Designing a minibinder against a PadR-family transcription regulator

A binder at this site has to cover greasy side chains while accommodating the charged groups right beside them. The target is a PadR N-terminal domain-containing transcription regulator from Micrococcales. Its helices present aliphatic and aromatic residues next to an aspartate, and the adjoining strands and loop carry several arginines.

Target sequence: MTQSEMREPTMLVLTSLAGGRKHGYALMADAAELSGGRVQLKVGTLYAALDRLVEQGLIVVAGDEVGDGRNRRYFEVTAEGIDELRATASRLEANAAAARARISEWRPRGIAGQVQFGGVS

Starting binder, a helical design of 73 residues: DEIEELLKMFSKKDREKLLELAKKEKKYFKKNGKFSKEKEYSKEDQKLKRKLSILIDIMGVDDVIKILEKLLN

Modelled complex:
Amino acid sequence: MTQSEMREPTMLVLTSLAGGRKHGYALMADAAELSGGRVQLKVGTLYAALDRLVEQGLIVVAGDEVGDGRNRRYFEVTAEGIDELRATASRLEANAAAARARISEWRPRGIAGQVQFGGVS
Amino acid sequence: DEIEELLKMFSKKDREKLLELAKKEKKYFKKNGKFSKEKEYSKEDQKLKRKLSILIDIMGVDDVIKILEKLLN
């Protein structure tokens, strides 16, 4: 059951598609919004994320775009993709909790004065 | 150029095939209003057709053709 860690750009693409099917340039805009501007996908990064997700069966190329229709396709997340995203979210939550616990234990080296005696009960 | 660097990651043989498939899909789209389904290709070509579908989603079939022609010139 061990999986390679999902990279943040790939997770953001999968997260975006969990919120609704869309095509590539809309994914770039949504990933930027979801990350608060931290992640601005470039074309190469988007291609690699989509290729990996399709190869893993986590998304599918679904249908042709309606509307102007001429140059567009879209992707949909699969049930497997949702399961993987849920697992990834759980791992990130656990990692965040571990980090906060160790931060609360940290003592600055070389700082004169009081050793930390935090409010323990 | 980021797009050219992406396409250079494919072998020359694969870029030639991608160009062939992209031109075929452009003609198909003009006639049918949609791109052809992956199953209409041989199993050997289906993998490359899938990658072409991703490229078309990102940049559009016309740009895929234009840049591949530049790289294969």

All structures and binding outcomes described here come from computation, not from laboratory measurement. Each candidate makes one substitution in the working design, meaning the best binder so far, and is compared with it.

The first candidate carries Lys51Glu. In the starting binder, Lys51 sits on helix 3 and forms a salt bridge with target Asp51. The candidate is predicted to bind worse, and it cannot be placed on the target with confidence. A likely reason is that reversing the charge turns an attraction into a repulsion between carboxylates. Lysine stays.

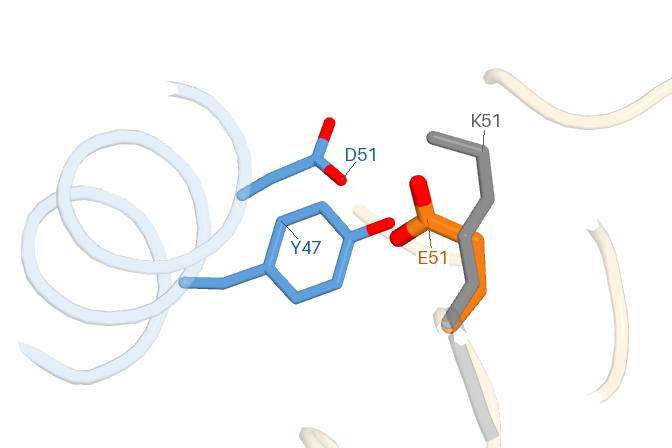
Lys51Glu is laid onto the earlier design's pose near target Tyr47 and Asp51, with the old side chain gray, the new one orange and target residues blue. Only one of the repeated predictions is pictured each time, with dashes for its possible hydrogen bonds; the text goes by what most predictions agree on, which may be fewer bonds.

Ile54Ala changes a residue one turn further along helix 3, where isoleucine rests against target Tyr47, Leu50, Asp51 and Phe75. Predicted binding is worse, and no reliable bound arrangement emerges. Alanine keeps only a methyl group, which probably leaves much of this patch uncovered. The substitution is dropped.

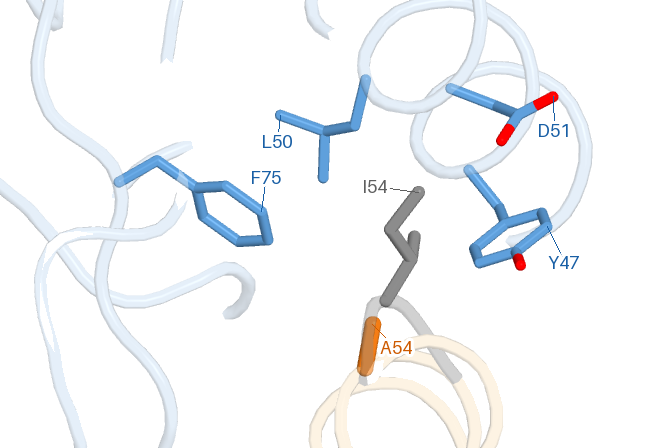
Ile54Ala is shown with target Tyr47, Leu50, Asp51 and Phe75.

Arg50Phe replaces a helix 3 arginine that lies against target Val54. This candidate is also predicted to bind worse and is set aside. Its placement is uncertain, but a flexible, positive side chain may suit this partly acidic edge of the site better than a rigid ring does.

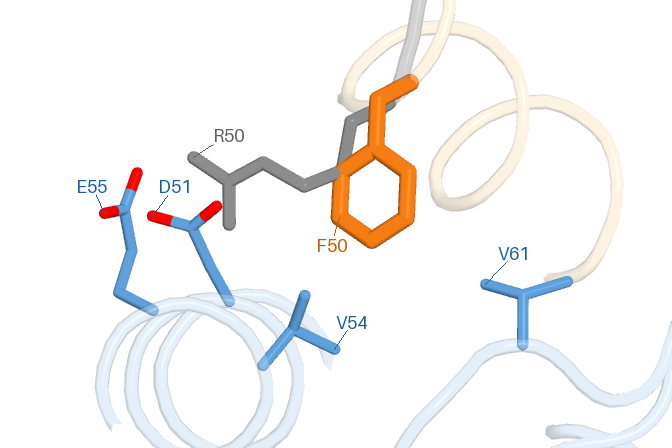
Arg50Phe appears beside target Asp51, Val54, Glu55 and Val61.

Lys51Tyr returns to the lysine that pairs with target Asp51. The prediction is for worse binding, with no trustworthy model of the complex. Because a neutral replacement loses ground just as an acidic one does, the shared cause is probably the missing salt bridge, and lysine is retained.

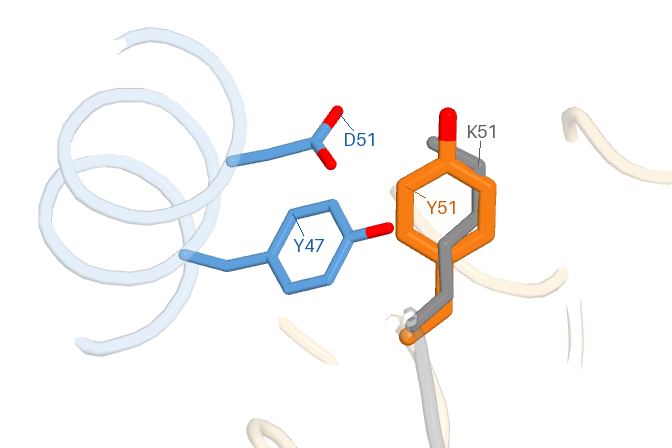
Lys51Tyr is laid onto the earlier design's pose beside target Tyr47 and Asp51.

Ile54His puts an imidazole ring where isoleucine meets the patch around target Tyr47 and Leu50. It is predicted to bind far worse, and its contacts cannot be read reliably. Histidine is flat and partly polar, so it plausibly mismatches both the shape and the chemistry of this spot. The working design is unchanged.

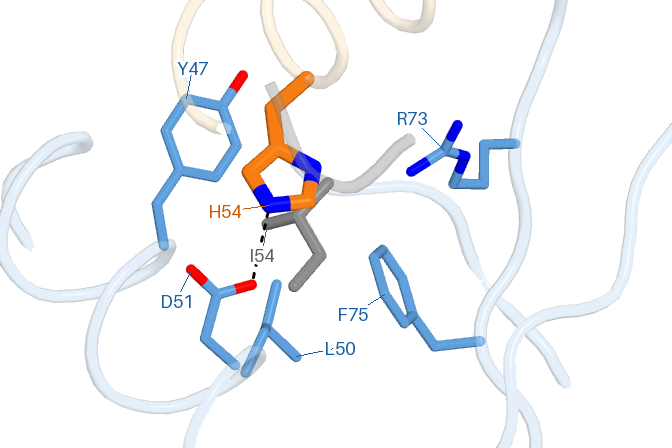
Ile54His is drawn among target Tyr47, Leu50, Asp51, Arg73 and Phe75.

Phe29Gln moves to helix 2, where phenylalanine only grazes target Asn71. Predicted binding is about the same. The glutamine brushes target Val66, and contacts shift elsewhere. Binder Gly33 gains a backbone hydrogen bond with target Val66, binder Ile54 reaches target Val54, and binder Glu2 moves its hydrogen bond from the backbone of target Val43 to that of Thr45. The changes seem to bring no net benefit, and phenylalanine remains.

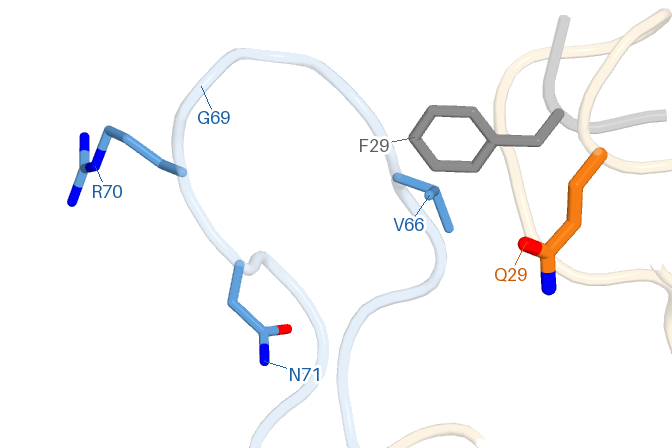
Phe29Gln is shown near target Val66, Gly69, Arg70 and Asn71.

Ile54Asn swaps the isoleucine on the target's Tyr47 and Leu50 patch for an amide of roughly similar size. The candidate is predicted to bind worse and has no well-defined position on the target. Burying an amide is costly unless it finds hydrogen-bond partners, which this mostly nonpolar surface may not supply. It is not carried forward.

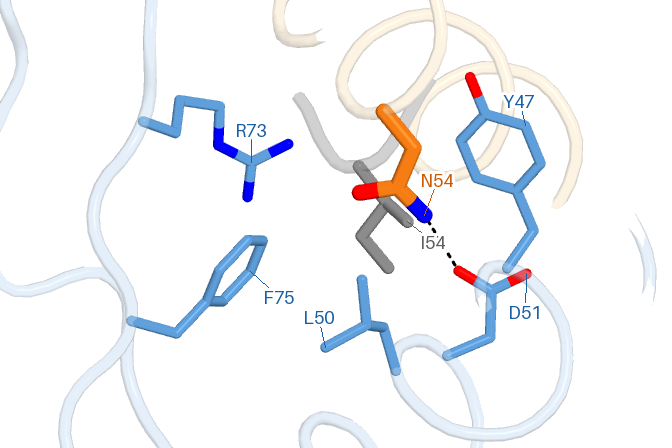
Ile54Asn appears with target Tyr47, Leu50, Asp51, Arg73 and Phe75.

Ile54Met offers the same patch a longer, unbranched hydrophobic side chain. Again the computed binding is worse and the bound geometry unresolved. Hydrophobicity alone appears insufficient, which suggests that the compact, branched shape of isoleucine matters too. The starting sequence is still the working design.

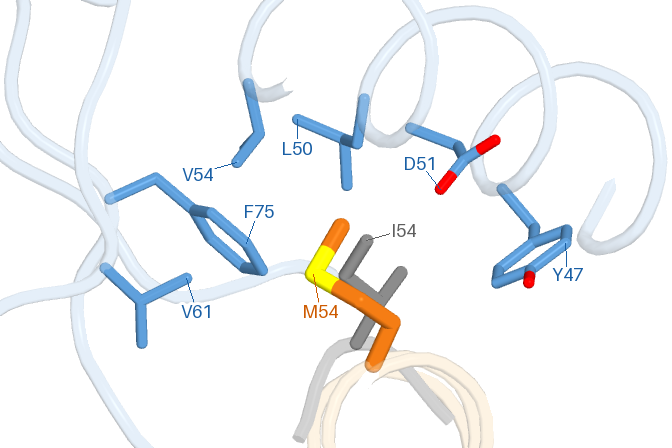
Ile54Met is shown among target Tyr47, Leu50, Asp51, Val54, Val61 and Phe75.

Ile3Glu alters helix 1, where isoleucine leans on target Val43. This candidate is predicted to bind far better and becomes the working design. The glutamate makes a hydrogen bond to target Tyr25. Elsewhere, binder Leu6 now contacts target Val43, and binder Asp57 gains a backbone-to-backbone hydrogen bond with target Gly24. A carboxylate can accept a hydrogen bond from a tyrosine hydroxyl, as isoleucine cannot, and this link may help seat both helix 1 and helix 3.

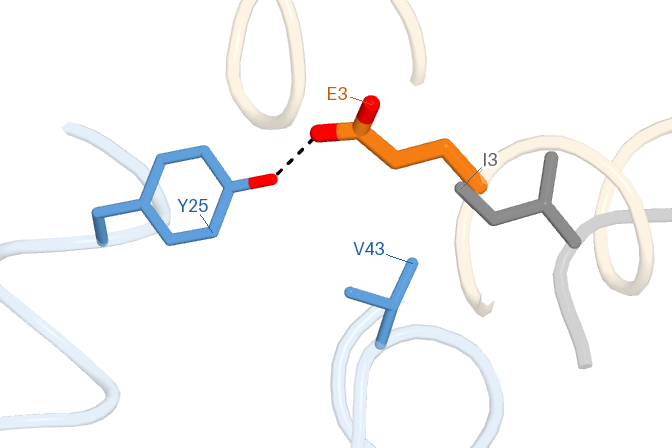
Ile3Glu is drawn with target Tyr25 and Val43.

Met59Leu changes a helix 3 methionine that makes only glancing contact with target Arg70 and Arg72. Predicted binding is essentially unchanged. Leucine lightly touches target Tyr25 and Arg72, so one hydrophobic residue seems able to stand in for the other. The working design keeps methionine.

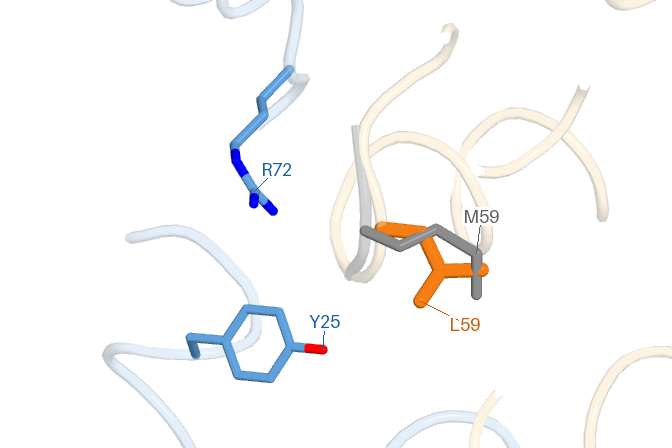
Met59Leu appears beside target Tyr25 and Arg72.

Leu55Tyr replaces the helix 3 leucine that sits against target Tyr47. Far worse binding is predicted, and the model finds no convincing way to seat the binder. The longer, rigid phenol may not fit the space that leucine occupies, so leucine stays.

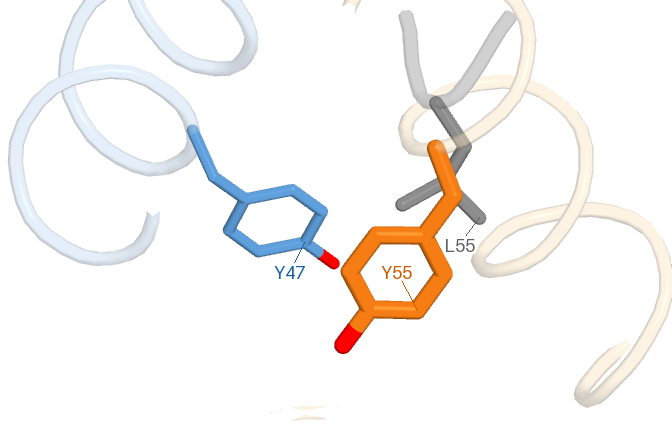
Leu55Tyr is shown next to target Tyr47.

Phe29Met revisits the helix 2 phenylalanine, which in the current working design lies against target Val66 and Asn71. The candidate is predicted to bind about as well. Methionine keeps only the contact with target Val66, and binder Phe35 loses its contact with target Arg72. Together with the glutamine result, this suggests a tolerant position. The substitution is not adopted.

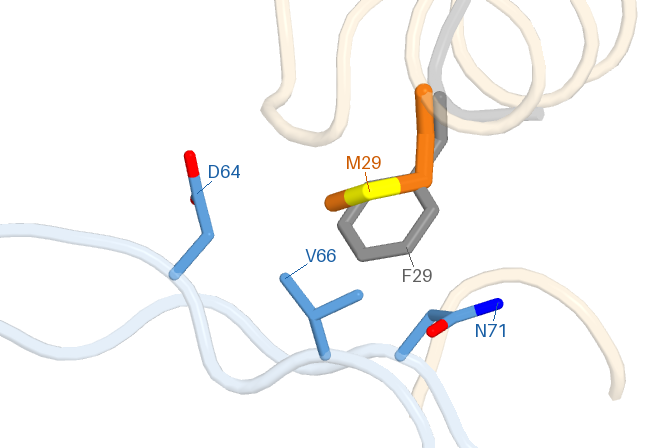
Phe29Met is drawn near target Asp64, Val66 and Asn71.

Ile54Tyr introduces a large aromatic side chain where isoleucine now touches target Tyr47, Leu50 and Asp51. It is predicted to bind far worse and is discarded. No dependable structure shows why, but the ring could hold helix 3 away from the target.

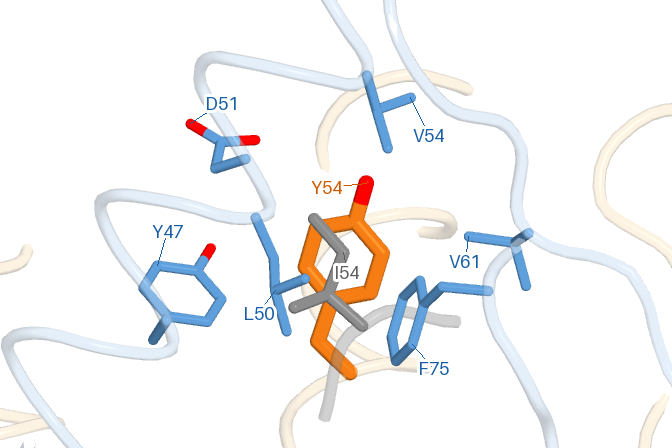
Ile54Tyr appears among target Tyr47, Leu50, Asp51, Val54, Val61 and Phe75.

Ile54His is then tried on the design containing Glu3, replacing the same isoleucine contacts. As before, predicted binding is far worse and the placement doubtful. The improvement from helix 1 apparently cannot make up for a poorly matched ring here, and isoleucine is kept.

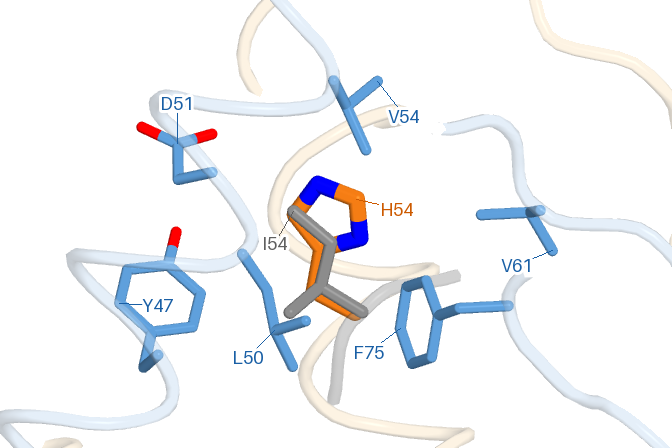
Ile54His is shown with target Tyr47, Leu50, Asp51, Val54, Val61 and Phe75.

Met59Glu puts a negative charge in place of the methionine that skims target Arg70 and Arg72. The candidate is predicted to bind far worse, with no credible bound model, and is rejected. Such light contacts do not explain so large a loss. Since leucine is tolerated, the position may need a nonpolar side chain, perhaps to support the binder's own fold.

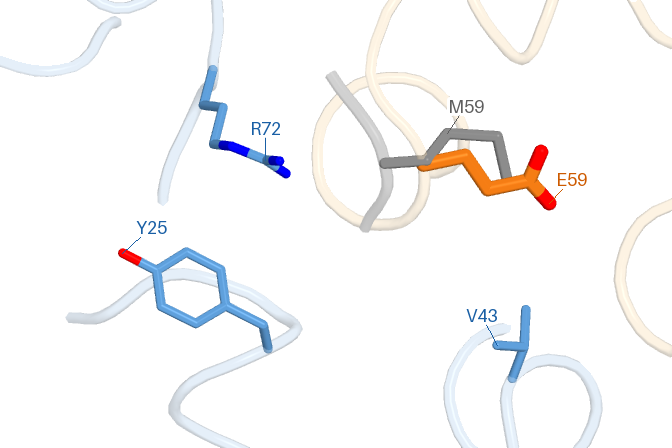
Met59Glu is drawn with target Tyr25, Val43 and Arg72.

Asp57Leu changes a helix 3 aspartate that lies against target His23, Arg73 and Phe75. Its side chain hydrogen-bonds to the backbone of target Gly24, while its own backbone bonds to target Gly24 and Arg72. The candidate is predicted to bind better and takes over as the working design. Leucine preserves both backbone bonds and nestles against target Arg73, Tyr74 and Phe75, while binder Ile54 gains contact with target Val54. Nonpolar packing, without the cost of stripping water from a carboxylate, probably outweighs the lost side-chain hydrogen bond.

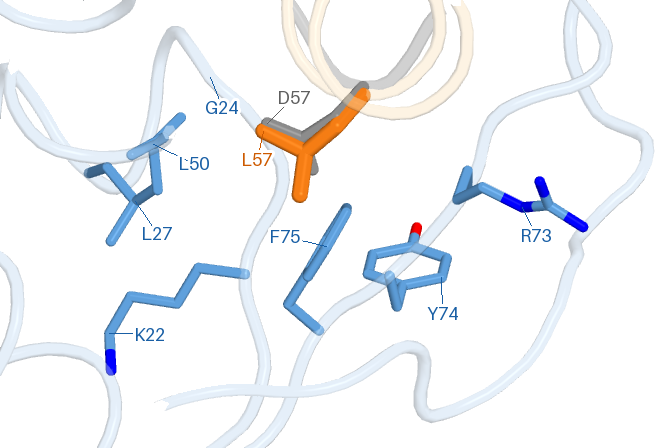
Asp57Leu appears among target Lys22, Gly24, Leu27, Leu50, Arg73, Tyr74 and Phe75.

Lys49Phe replaces a helix 3 lysine whose positive charge lies close to that of target Arg73. Better binding is predicted, and the substitution is kept. The phenylalanine itself hardly reaches target Arg73, but the backbones of binder Phe35 and Ser36 now hydrogen-bond to that arginine, and binder Ser53 presses against it. The gain may therefore owe more to relieving charge repulsion than to any packing by the ring.

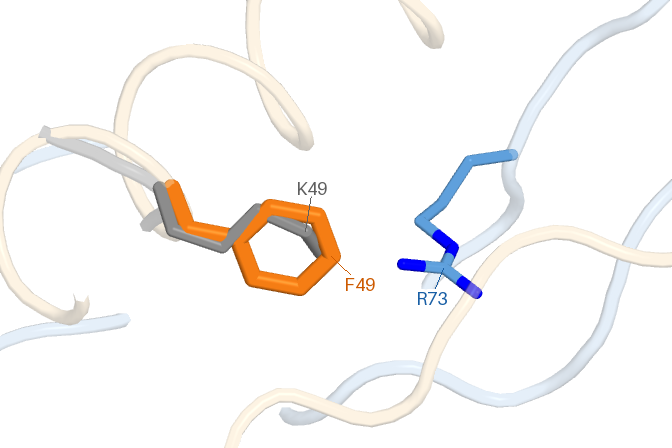
Lys49Phe is shown beside target Arg73.

The best design overall combines Ile3Glu, Asp57Leu and Lys49Phe. It is predicted to bind far better than the starting binder, and its interface is modelled with confidence.

Final sequence: DEEEELLKMFSKKDREKLLELAKKEKKYFKKNGKFSKEKEYSKEDQKLFRKLSILILIMGVDDVIKILEKLLN

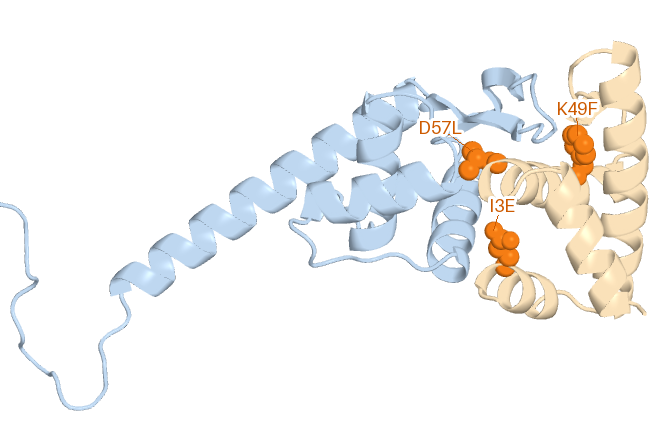
The whole final complex is shown with the target pale blue, the binder pale orange and the side chains from Ile3Glu, Lys49Phe and Asp57Leu as orange spheres.

For this target, the predictions favor a binder whose helix 3 presents branched aliphatic side chains. Binder Ile54, Leu55 and Ile58 cover the surface around target Tyr47 and Leu50, and binder Leu57 extends that cover to target Tyr74 and Phe75. Around this core they favor specific polar partners: Lys51 for target Asp51, Glu3 for target Tyr25, and backbone groups for target Gly24, Arg72 and Arg73. Binder Arg50 is preferred to phenylalanine, position 59 accepts methionine or leucine, and position 29 tolerates each residue tried.

The predictions argue against rings at binder position 54, and against shrinking that residue, making it polar or removing its branch. They also disfavor tyrosine at 55, glutamate at 59, loss of the positive charge at 51, and a lysine at 49 beside target Arg73.